# Mutating a nanobody against a HicA family toxin

Our target was an addiction module toxin of the HicA family.

Target sequence: MPKPIKLQIVIRVLQEKGFFFVSQKGSHAKFKKDGKPTRVVIVKMSKKEIPFGTFRSILFLSGLKEGDFIGKK

Starting nanobody, numbered sequentially along the chain: QVQLVESGGGLVQAGDSLRLSCAASGLLFIFVTVGWFRQAPGREREFVASIDDSGSSTYGTDSVKGRFAISRDNAKNTMYLQMNSLKPEDTAVYYCAAGFPNGGGVRYRYWGQGTQVTVSS

Folding the sequences together gives this model.
């Protein structure tokens, strides 16, 4: 029932919402957004889709809502 | 924290080639639209070429068609503009830009400082 989300959408929306790319170690890219709190999100870049469980972790860590990603291309 | 830096400009003669580079920090080029613009003295800035956010489609304005090629190296987080058969009319400051979809087009949100290309006759 929960659908995976495209890696492309996740990376684009993070950057559009003010997360800046910090570094990549192997397949894992680190993104950061300054604020209160400062938020850090790690994204695995090795597959075209992100499983829903991982996506929920990204939502929690980023403070973004599912609606920020839905309907994006 | 996002910075785009162009390099590779210079003074060349008509018919020569140049390769411009754009390196990014704070922005991962994969999955964003990246493009080149240019501005000659006394003229409006104009679009030159872009590579879309999927990395599979490129577009170039008619005046550079067949002469300029845009490409991207995701491992180096760098975009390139290969400029062949340069003409004096190509003389301009060239800007790297990155953007996101906006209302059926692209909103170019980040801009480099530019690199000068001068083509003498």
């Amino acid at each position: 029932m929960p659908k995976p989300i495209k890696l492309q959408i996740v990376i684009r929306v993070l950057q559009e919402k003010g997360f800046f790319f910090v570094s990549q170690k192997g397949s894992h890219a680190k993104f950061k957004k300054d604020g209160k709190p400062t938020r850090v999100v790690i994204v695995k870049m090795s597959k075209k889709e992100i499983p829903f469980g991982t996506f929920r972790s990204i939502l929690f860590l980023s403070g973004l809502k599912e609606g920020d990603f839905i309907g994006k291309k | 924290q996002v910075q785009l830096v162009e390099s590779g400009g210079g003074l060349v003669q008509a018919g020569d080639s140049l390769r411009l580079s754009c390196a990014a920090s704070g922005l991962l080029f994969i999955f964003v639209t990246v493009g080149w613009f240019r501005q000659a003295p006394g003229r409006e800035r104009e679009f030159v070429a872009s590579i879309d956010d999927s990395g599979s489609s490129t577009y170039g304005t008619d005046s550079v068609k067949g002469r300029f090629a845009i490409s991207r190296d995701n491992a180096k987080n760098t975009m390139y503009l290969q400029m062949n058969s340069l003409k004096p009319e190509d003389t301009a400051v060239y800007y790297c830009a990155a953007g996101f979809p906006n209302g059926g087009g692209v909103r170019y949100r980040y801009w480099g400082q530019g690199t000068q290309v001068t083509v003498s006759s």

Every structure here was computed, and every effect came from comparing predicted interfaces rather than from measurement.

## 1. p.Leu27Thr, p.Pro101Gln and p.Tyr110Leu

We began with three binder mutations. Leu27 in CDR1 had rested against the target's Gln15, while in CDR3, Pro101 had leaned on target Arg12 and Tyr110 had grazed Gln15. When p.Leu27Thr, p.Pro101Gln and p.Tyr110Leu were introduced, the predicted complex was far weaker than the starting one. No reliable pose emerged, and the three effects could not be separated.

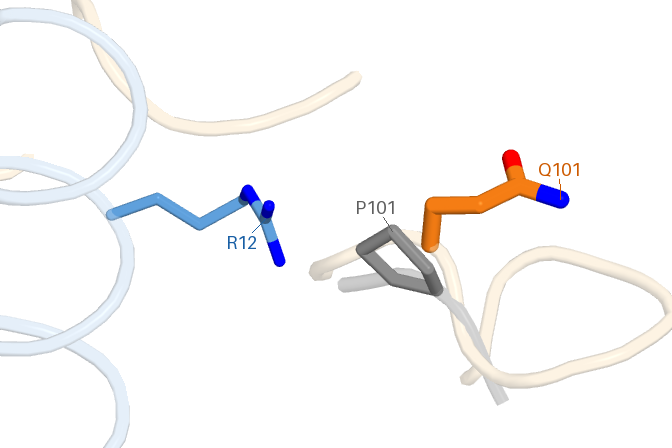
Here p.Pro101Gln is overlaid on the earlier pose near target Arg12, with the old side chain gray, the new one orange and the target blue. Only one of the repeated predictions is pictured each time, with dashes for its possible hydrogen bonds; only those that persist from model to model count as bonds in the text.

## 2. p.Leu28Ser, p.Asp53Pro and p.Tyr110Phe

The binder's Leu28 lay against target Phe21 and Phe31, its backbone hydrogen-bonded to Gln15. Asp53 in CDR2 formed a salt bridge with target Arg12, and binder Tyr110 brushed Gln15. Together, p.Leu28Ser, p.Asp53Pro and p.Tyr110Phe rendered the modelled binder far less sticky than the start. Its placement was uncertain, so lost hydrophobic contact and a lost charge pair remained only possible explanations.

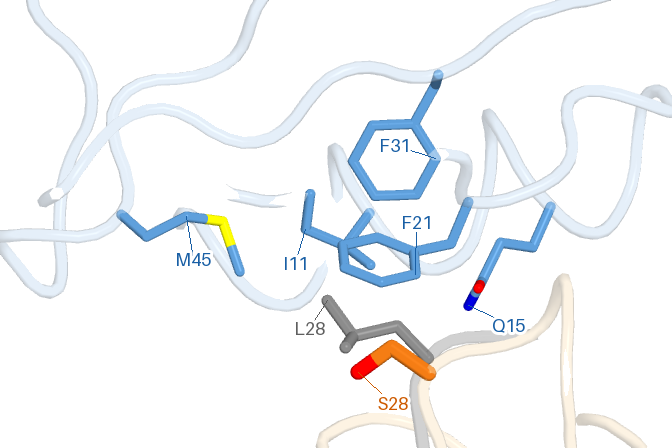
The p.Leu28Ser site is shown with target Ile11, Gln15, Phe21, Phe31 and Met45.

## 3. p.Phe100Tyr

Still on the starting binder, Phe100 in CDR3 lay across Arg12, Gln15 and Glu16 of the target's helix. For p.Phe100Tyr, the model expected binding to fall steeply. It offered no trustworthy pose. Only a hydroxyl had been added, so perhaps this site had no room or partner for a polar group at the ring's tip.

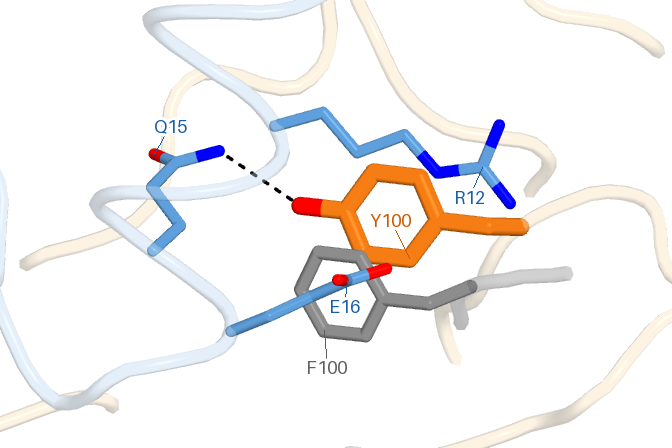
Target Arg12, Gln15 and Glu16 are drawn around p.Phe100Tyr.

## 4. p.Phe31Leu

The binder's own Phe31, in CDR1, touched Leu7, Gln8 and Ile11 on that helix. Put simply, p.Phe31Leu was predicted to make the starting binder stick much less tightly. The complex could not be modelled with confidence. Leucine is hydrophobic too, which suggested that the reach or flat face of a ring mattered here.

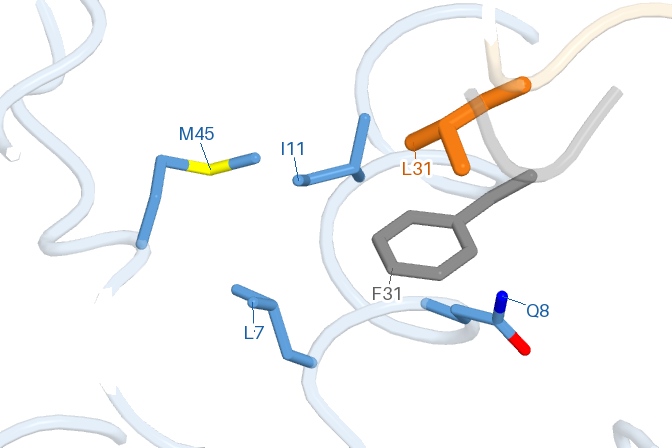
This view shows p.Phe31Leu with target Leu7, Gln8, Ile11 and Met45.

## 5. p.Phe31Tyr

Next, the same binder ring, beside target Leu7, Gln8 and Ile11, received a hydroxyl. In the prediction, the sequence containing p.Phe31Tyr bound far more tightly than the start, and it became the best design so far.

Tyr31 kept target Gln8 and Ile11 and exchanged Leu7 for Met45. Elsewhere, binder Leu28 reached target Ile11, and binder Tyr110 hydrogen-bonded to the backbone of target Gln15. The longer aromatic side chain may have settled both loops more snugly against the helix.

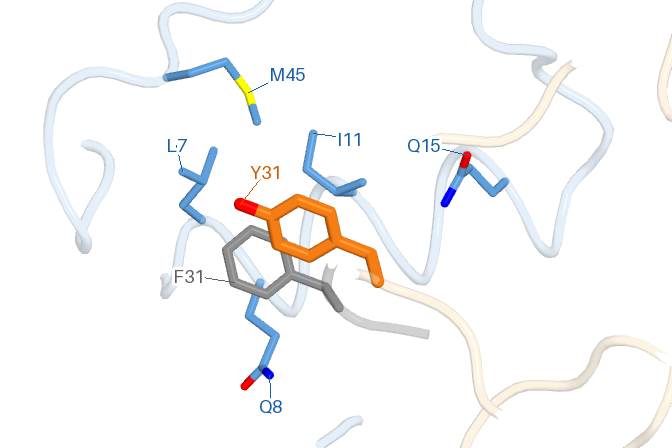
The p.Phe31Tyr site appears among target Leu7, Gln8, Ile11, Gln15 and Met45.

## 6. p.Asn102Lys

With Tyr31 carried forward, we came to Asn102 in CDR3, which only skimmed the target's Lys72. The short version for p.Asn102Lys: much worse predicted binding. Lys102 found no stable partner, and binder Leu28 lost target Ile11. Repulsion between the two lysines was a plausible cause.

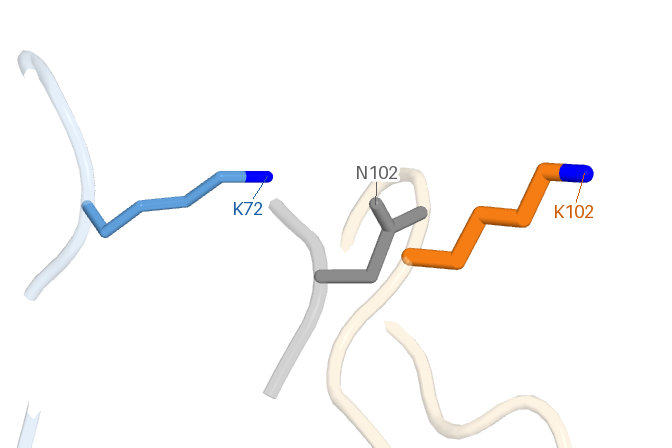
Target Lys72 is drawn beside p.Asn102Lys.

## 7. p.Gly26Phe

Gly26 in CDR1 shared a main-chain hydrogen bond with Phe21, on a target strand. When p.Gly26Phe was introduced, the computed complex was far weaker than with the best design so far. No dependable pose remained. Glycine permits close approach and unusual backbone angles, and a bulky ring may have prevented either.

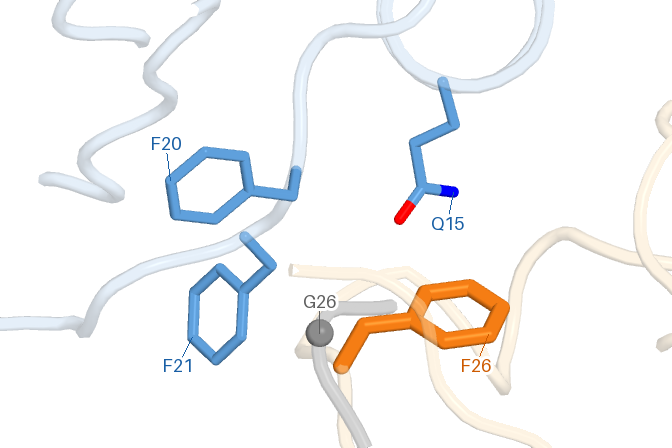
Here p.Gly26Phe is laid onto the earlier pose, with target Gln15, Phe20 and Phe21.

## 8. p.Leu27Ile, p.Asp53Phe and p.Asn102Ser

In the Tyr31 design, binder Leu27 touched target Gln15, and binder Asn102 grazed target Lys72. Binder Asp53 held target Gln8 by a hydrogen bond and Arg12 by a salt bridge. Combining p.Leu27Ile, p.Asp53Phe and p.Asn102Ser rendered the modelled binder far less sticky.

Ile27 merely brushed target Gln15 and Phe21, and Ser102 had no lasting contact. Phe53 lay against Arg12, which binder Phe100 and Pro101 both lost, while binder Leu28 lost target Ile11. Removing the salt bridge probably hurt, but that change was not isolated.

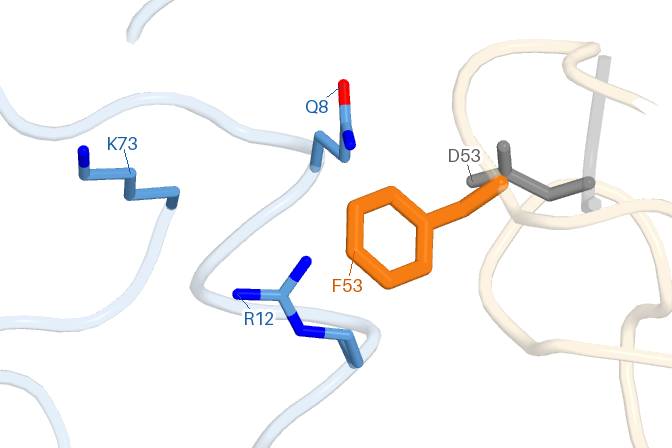
This view shows p.Asp53Phe with target Gln8, Arg12 and Lys73.

## 9. p.Gly55Asp

Gly55 in CDR2 had no consistent contact with the target. For p.Gly55Asp, the model expected binding to fall relative to the Tyr31 design. Asp55 found no partner either. Binder Asp53 gained a backbone hydrogen bond to target Gln8, but binder Leu28 lost target Ile11, and binder Tyr110 lost its bond to target Gln15. The effect therefore seemed indirect.

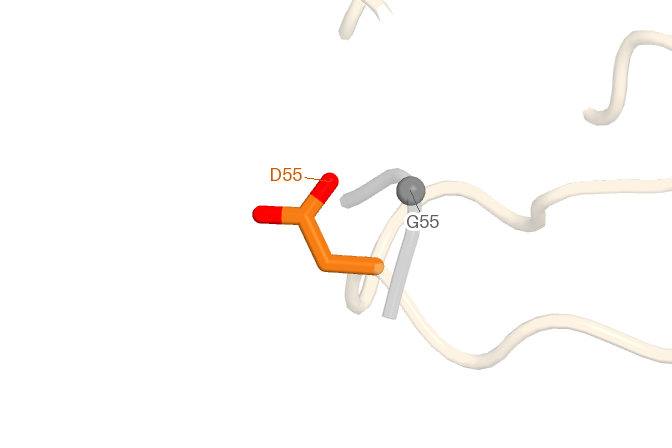
The p.Gly55Asp site is shown, with no target residue close enough to draw.

## 10. p.Phe29Leu

Phe29 sat within CDR1 but made no steady contact of its own. Put simply, p.Phe29Leu was predicted to make the Tyr31 binder stick less tightly. Leu29 also stayed off the target, yet binder Leu28 lost target Ile11, and the hydrogen bonds from binder Asp53 and Tyr110 to target Gln8 and Gln15 disappeared. In this background, the ring may have helped shape the loop.

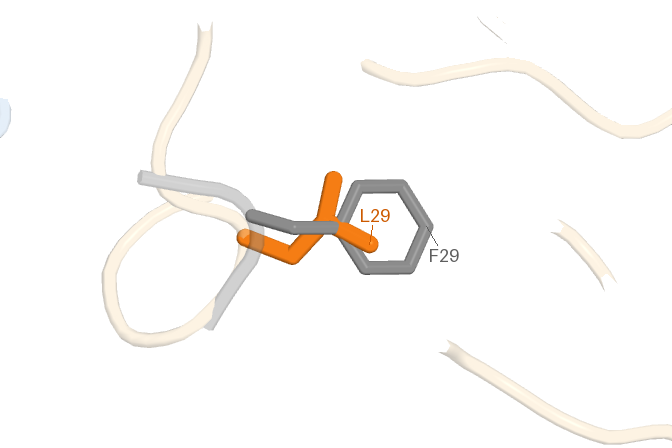
Here p.Phe29Leu appears without any nearby target residue.

## 11. p.Pro101Gly, p.Gly103Lys and p.Tyr110Glu

Back in CDR3, Pro101 rested on target Arg12, Gly103 had no regular partner, and Tyr110 bonded to the backbone of target Gln15. In the prediction, the sequence containing p.Pro101Gly, p.Gly103Lys and p.Tyr110Glu bound far more loosely than the best design so far.

The pose shifted, and none of the new residues held the target. Binder Leu28 and Phe100 lost target Ile11 and Arg12, respectively. Greater loop flexibility or the new charges could have been responsible.

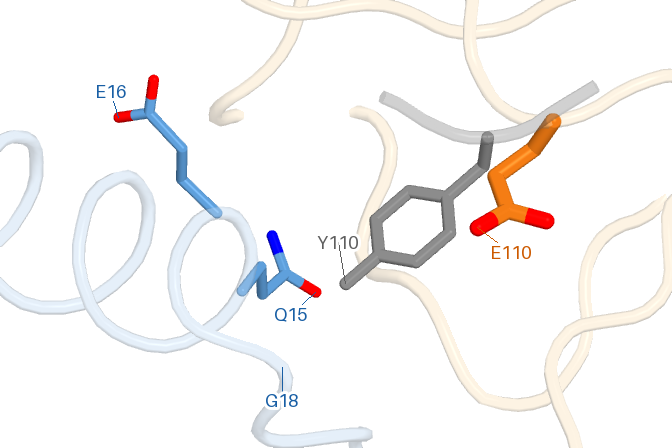
Target Gln15, Glu16 and Gly18 are drawn near p.Tyr110Glu.

## 12. p.Phe100Ile

This design returned to binder Phe100, which still spanned target Arg12, Gln15 and Glu16. The short version for p.Phe100Ile: far worse expected binding than the Tyr31 design. There was no convincing pose to inspect. A branched aliphatic side chain presumably could not cover the helix as a flat ring did.

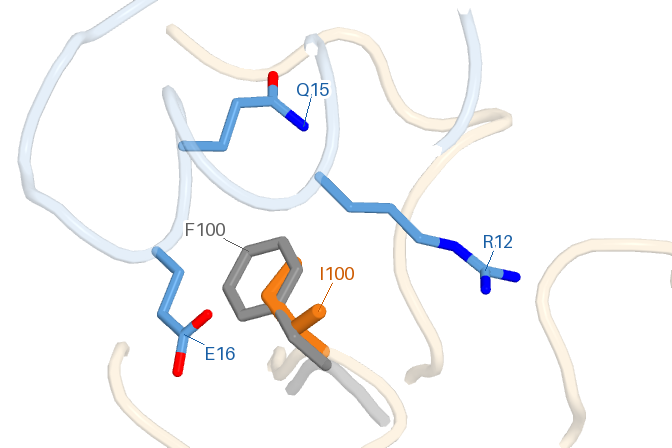
The p.Phe100Ile site is shown with target Arg12, Gln15 and Glu16.

## 13. p.Leu27Thr

Binder Leu27, lying against target Gln15, was now changed alone. When p.Leu27Thr was introduced into the Tyr31 design, the predicted complex was much weaker. The binder could not be placed reliably. Threonine is shorter, more polar and branched near the backbone, so it may have failed to supply leucine's packing.

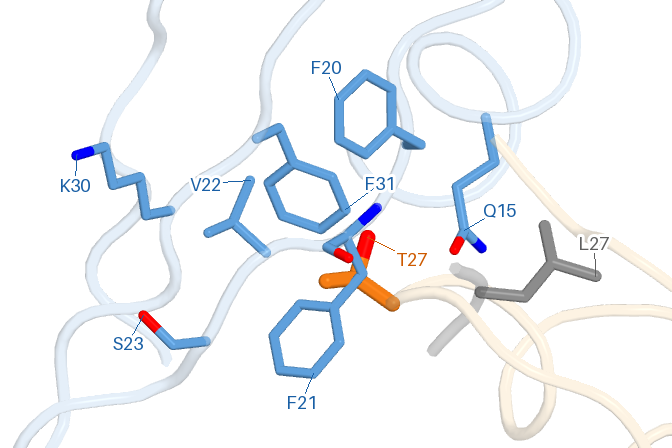
Here p.Leu27Thr is overlaid on the earlier pose, near target residues including Gln15, Phe20, Phe21 and Phe31.

## 14. p.Phe100Gly

This mutation removed the whole binder side chain that covered target Arg12, Gln15 and Glu16. In the model, p.Phe100Gly rendered the binder far less sticky than the best design so far. Gly100 scarcely reached Glu16. Binder Tyr31 gained a backbone hydrogen bond to target Gln15, apparently too little to replace the surface the ring had buried.

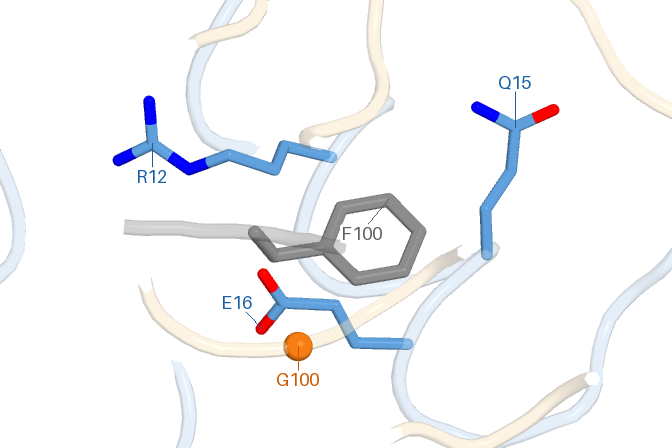
This view shows p.Phe100Gly beside target Arg12, Gln15 and Glu16.

## 15. p.Phe29Leu, p.Gly55Asp and p.Arg107Glu

Binder Phe29 and Gly55 had no stable target contacts, and Arg107 in CDR3 just brushed target Glu16. For p.Phe29Leu, p.Gly55Asp and p.Arg107Glu together, the model expected binding to rise. All three joined Tyr31 in the new best design so far.

None of them held the target directly. Binder Asp53 gained packing against target Arg12 and a backbone hydrogen bond to Gln8. Meanwhile, binder Leu28 and Pro101 lost target Ile11 and Arg12, and binder Tyr110 lost its bond to target Gln15.

These contacts did not clearly explain the gain, and the first two mutations had each been unfavorable alone. Added negative charge might have suited this lysine-rich target, but p.Arg107Glu was never tried separately, so its effect could not be distinguished from that of the combination.

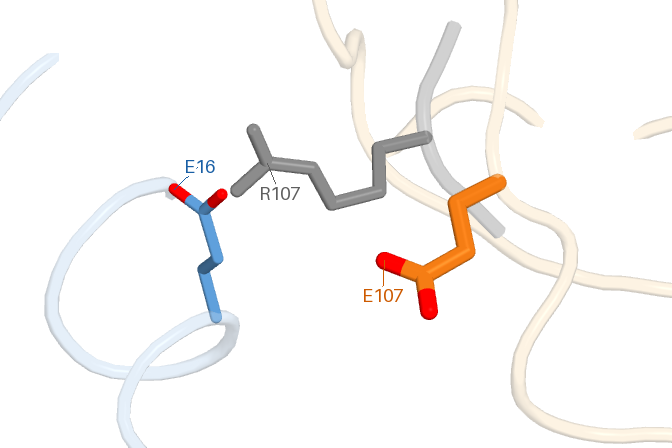
Target Glu16 is drawn with p.Arg107Glu.

## 16. p.Ser56Arg

Ser56 in CDR2 had no persistent target contact. Put simply, p.Ser56Arg was predicted to leave the binder sticking about as before, and it was not kept. Arg56 found no partner either, which probably explained why so different a side chain was tolerated.

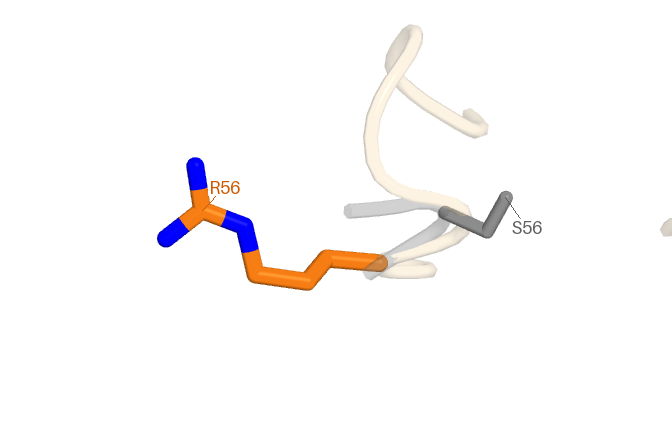
The p.Ser56Arg site appears with no target residue in drawing range.

## 17. p.Ile30Val

Ile30 in CDR1 hydrogen-bonded through its backbone to target Gln8. As modelled, the sequence containing p.Ile30Val bound about as tightly as the best design so far, which stayed in place. Val30 had no steady target contact, suggesting that this bond contributed little.

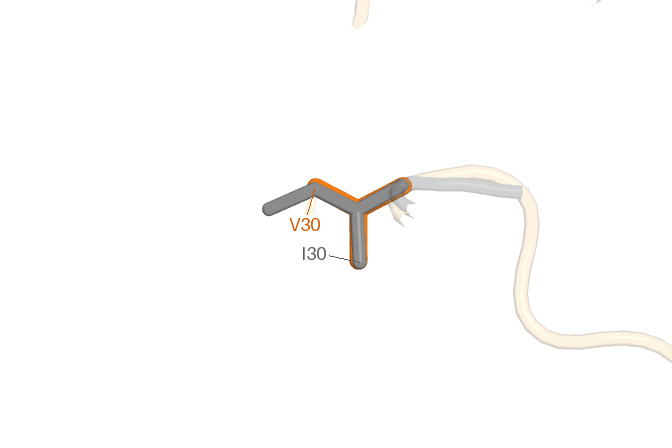
Here p.Ile30Val is shown, with no target residue near enough to include.

## 18. p.Tyr110Arg

By now, binder Tyr110 only grazed target Gln15. The short version for p.Tyr110Arg: worse predicted binding than the best design so far. Arg110 made no lasting contact. So faint a lost contact hardly explained the drop, though the ring may also have supported CDR3.

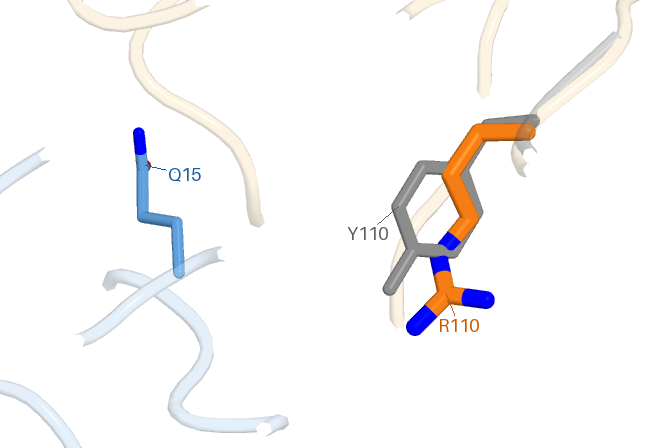
Target Gln15 is drawn beside p.Tyr110Arg.

## What the predictions favored

The overall best was design 15, carrying p.Phe29Leu, p.Phe31Tyr, p.Gly55Asp and p.Arg107Glu. Its interface was confidently modelled, and its predicted binding was far better than the start's.

Final sequence: QVQLVESGGGLVQAGDSLRLSCAASGLLLIYVTVGWFRQAPGREREFVASIDDSDSSTYGTDSVKGRFAISRDNAKNTMYLQMNSLKPEDTAVYYCAAGFPNGGGVEYRYWGQGTQVTVSS

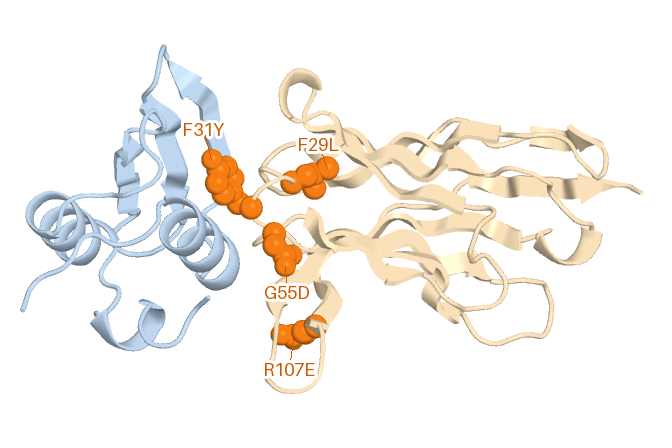
The whole final complex shows the target in pale blue, the binder in pale orange and the side chains that differ from the start as orange spheres.

So what did this target want? In CDR1, the predictions favored glycine at 26, pairing with the backbone of target Phe21, and leucine at 27 against target Gln15. Binder Leu28, never changed alone, covered the target's Phe21 and Phe31. Binder position 31 called for an aromatic ring, preferably tyrosine, against target Gln8, Ile11 and Met45.

Along the helix, the favored binder kept Phe100 across target Arg12, Gln15 and Glu16. It also kept an acidic Asp53 facing target Gln8 and Arg12, and Arg109 bonded to the backbone of target Glu16, although neither was tested individually.

The predictions argued against bulk at binder position 26, threonine at 27, leucine at 31, tyrosine, isoleucine or glycine at 100, lysine at 102 and arginine at 110. Away from the direct contacts, context mattered: two mutations that weakened predicted binding alone both belonged to the best combination.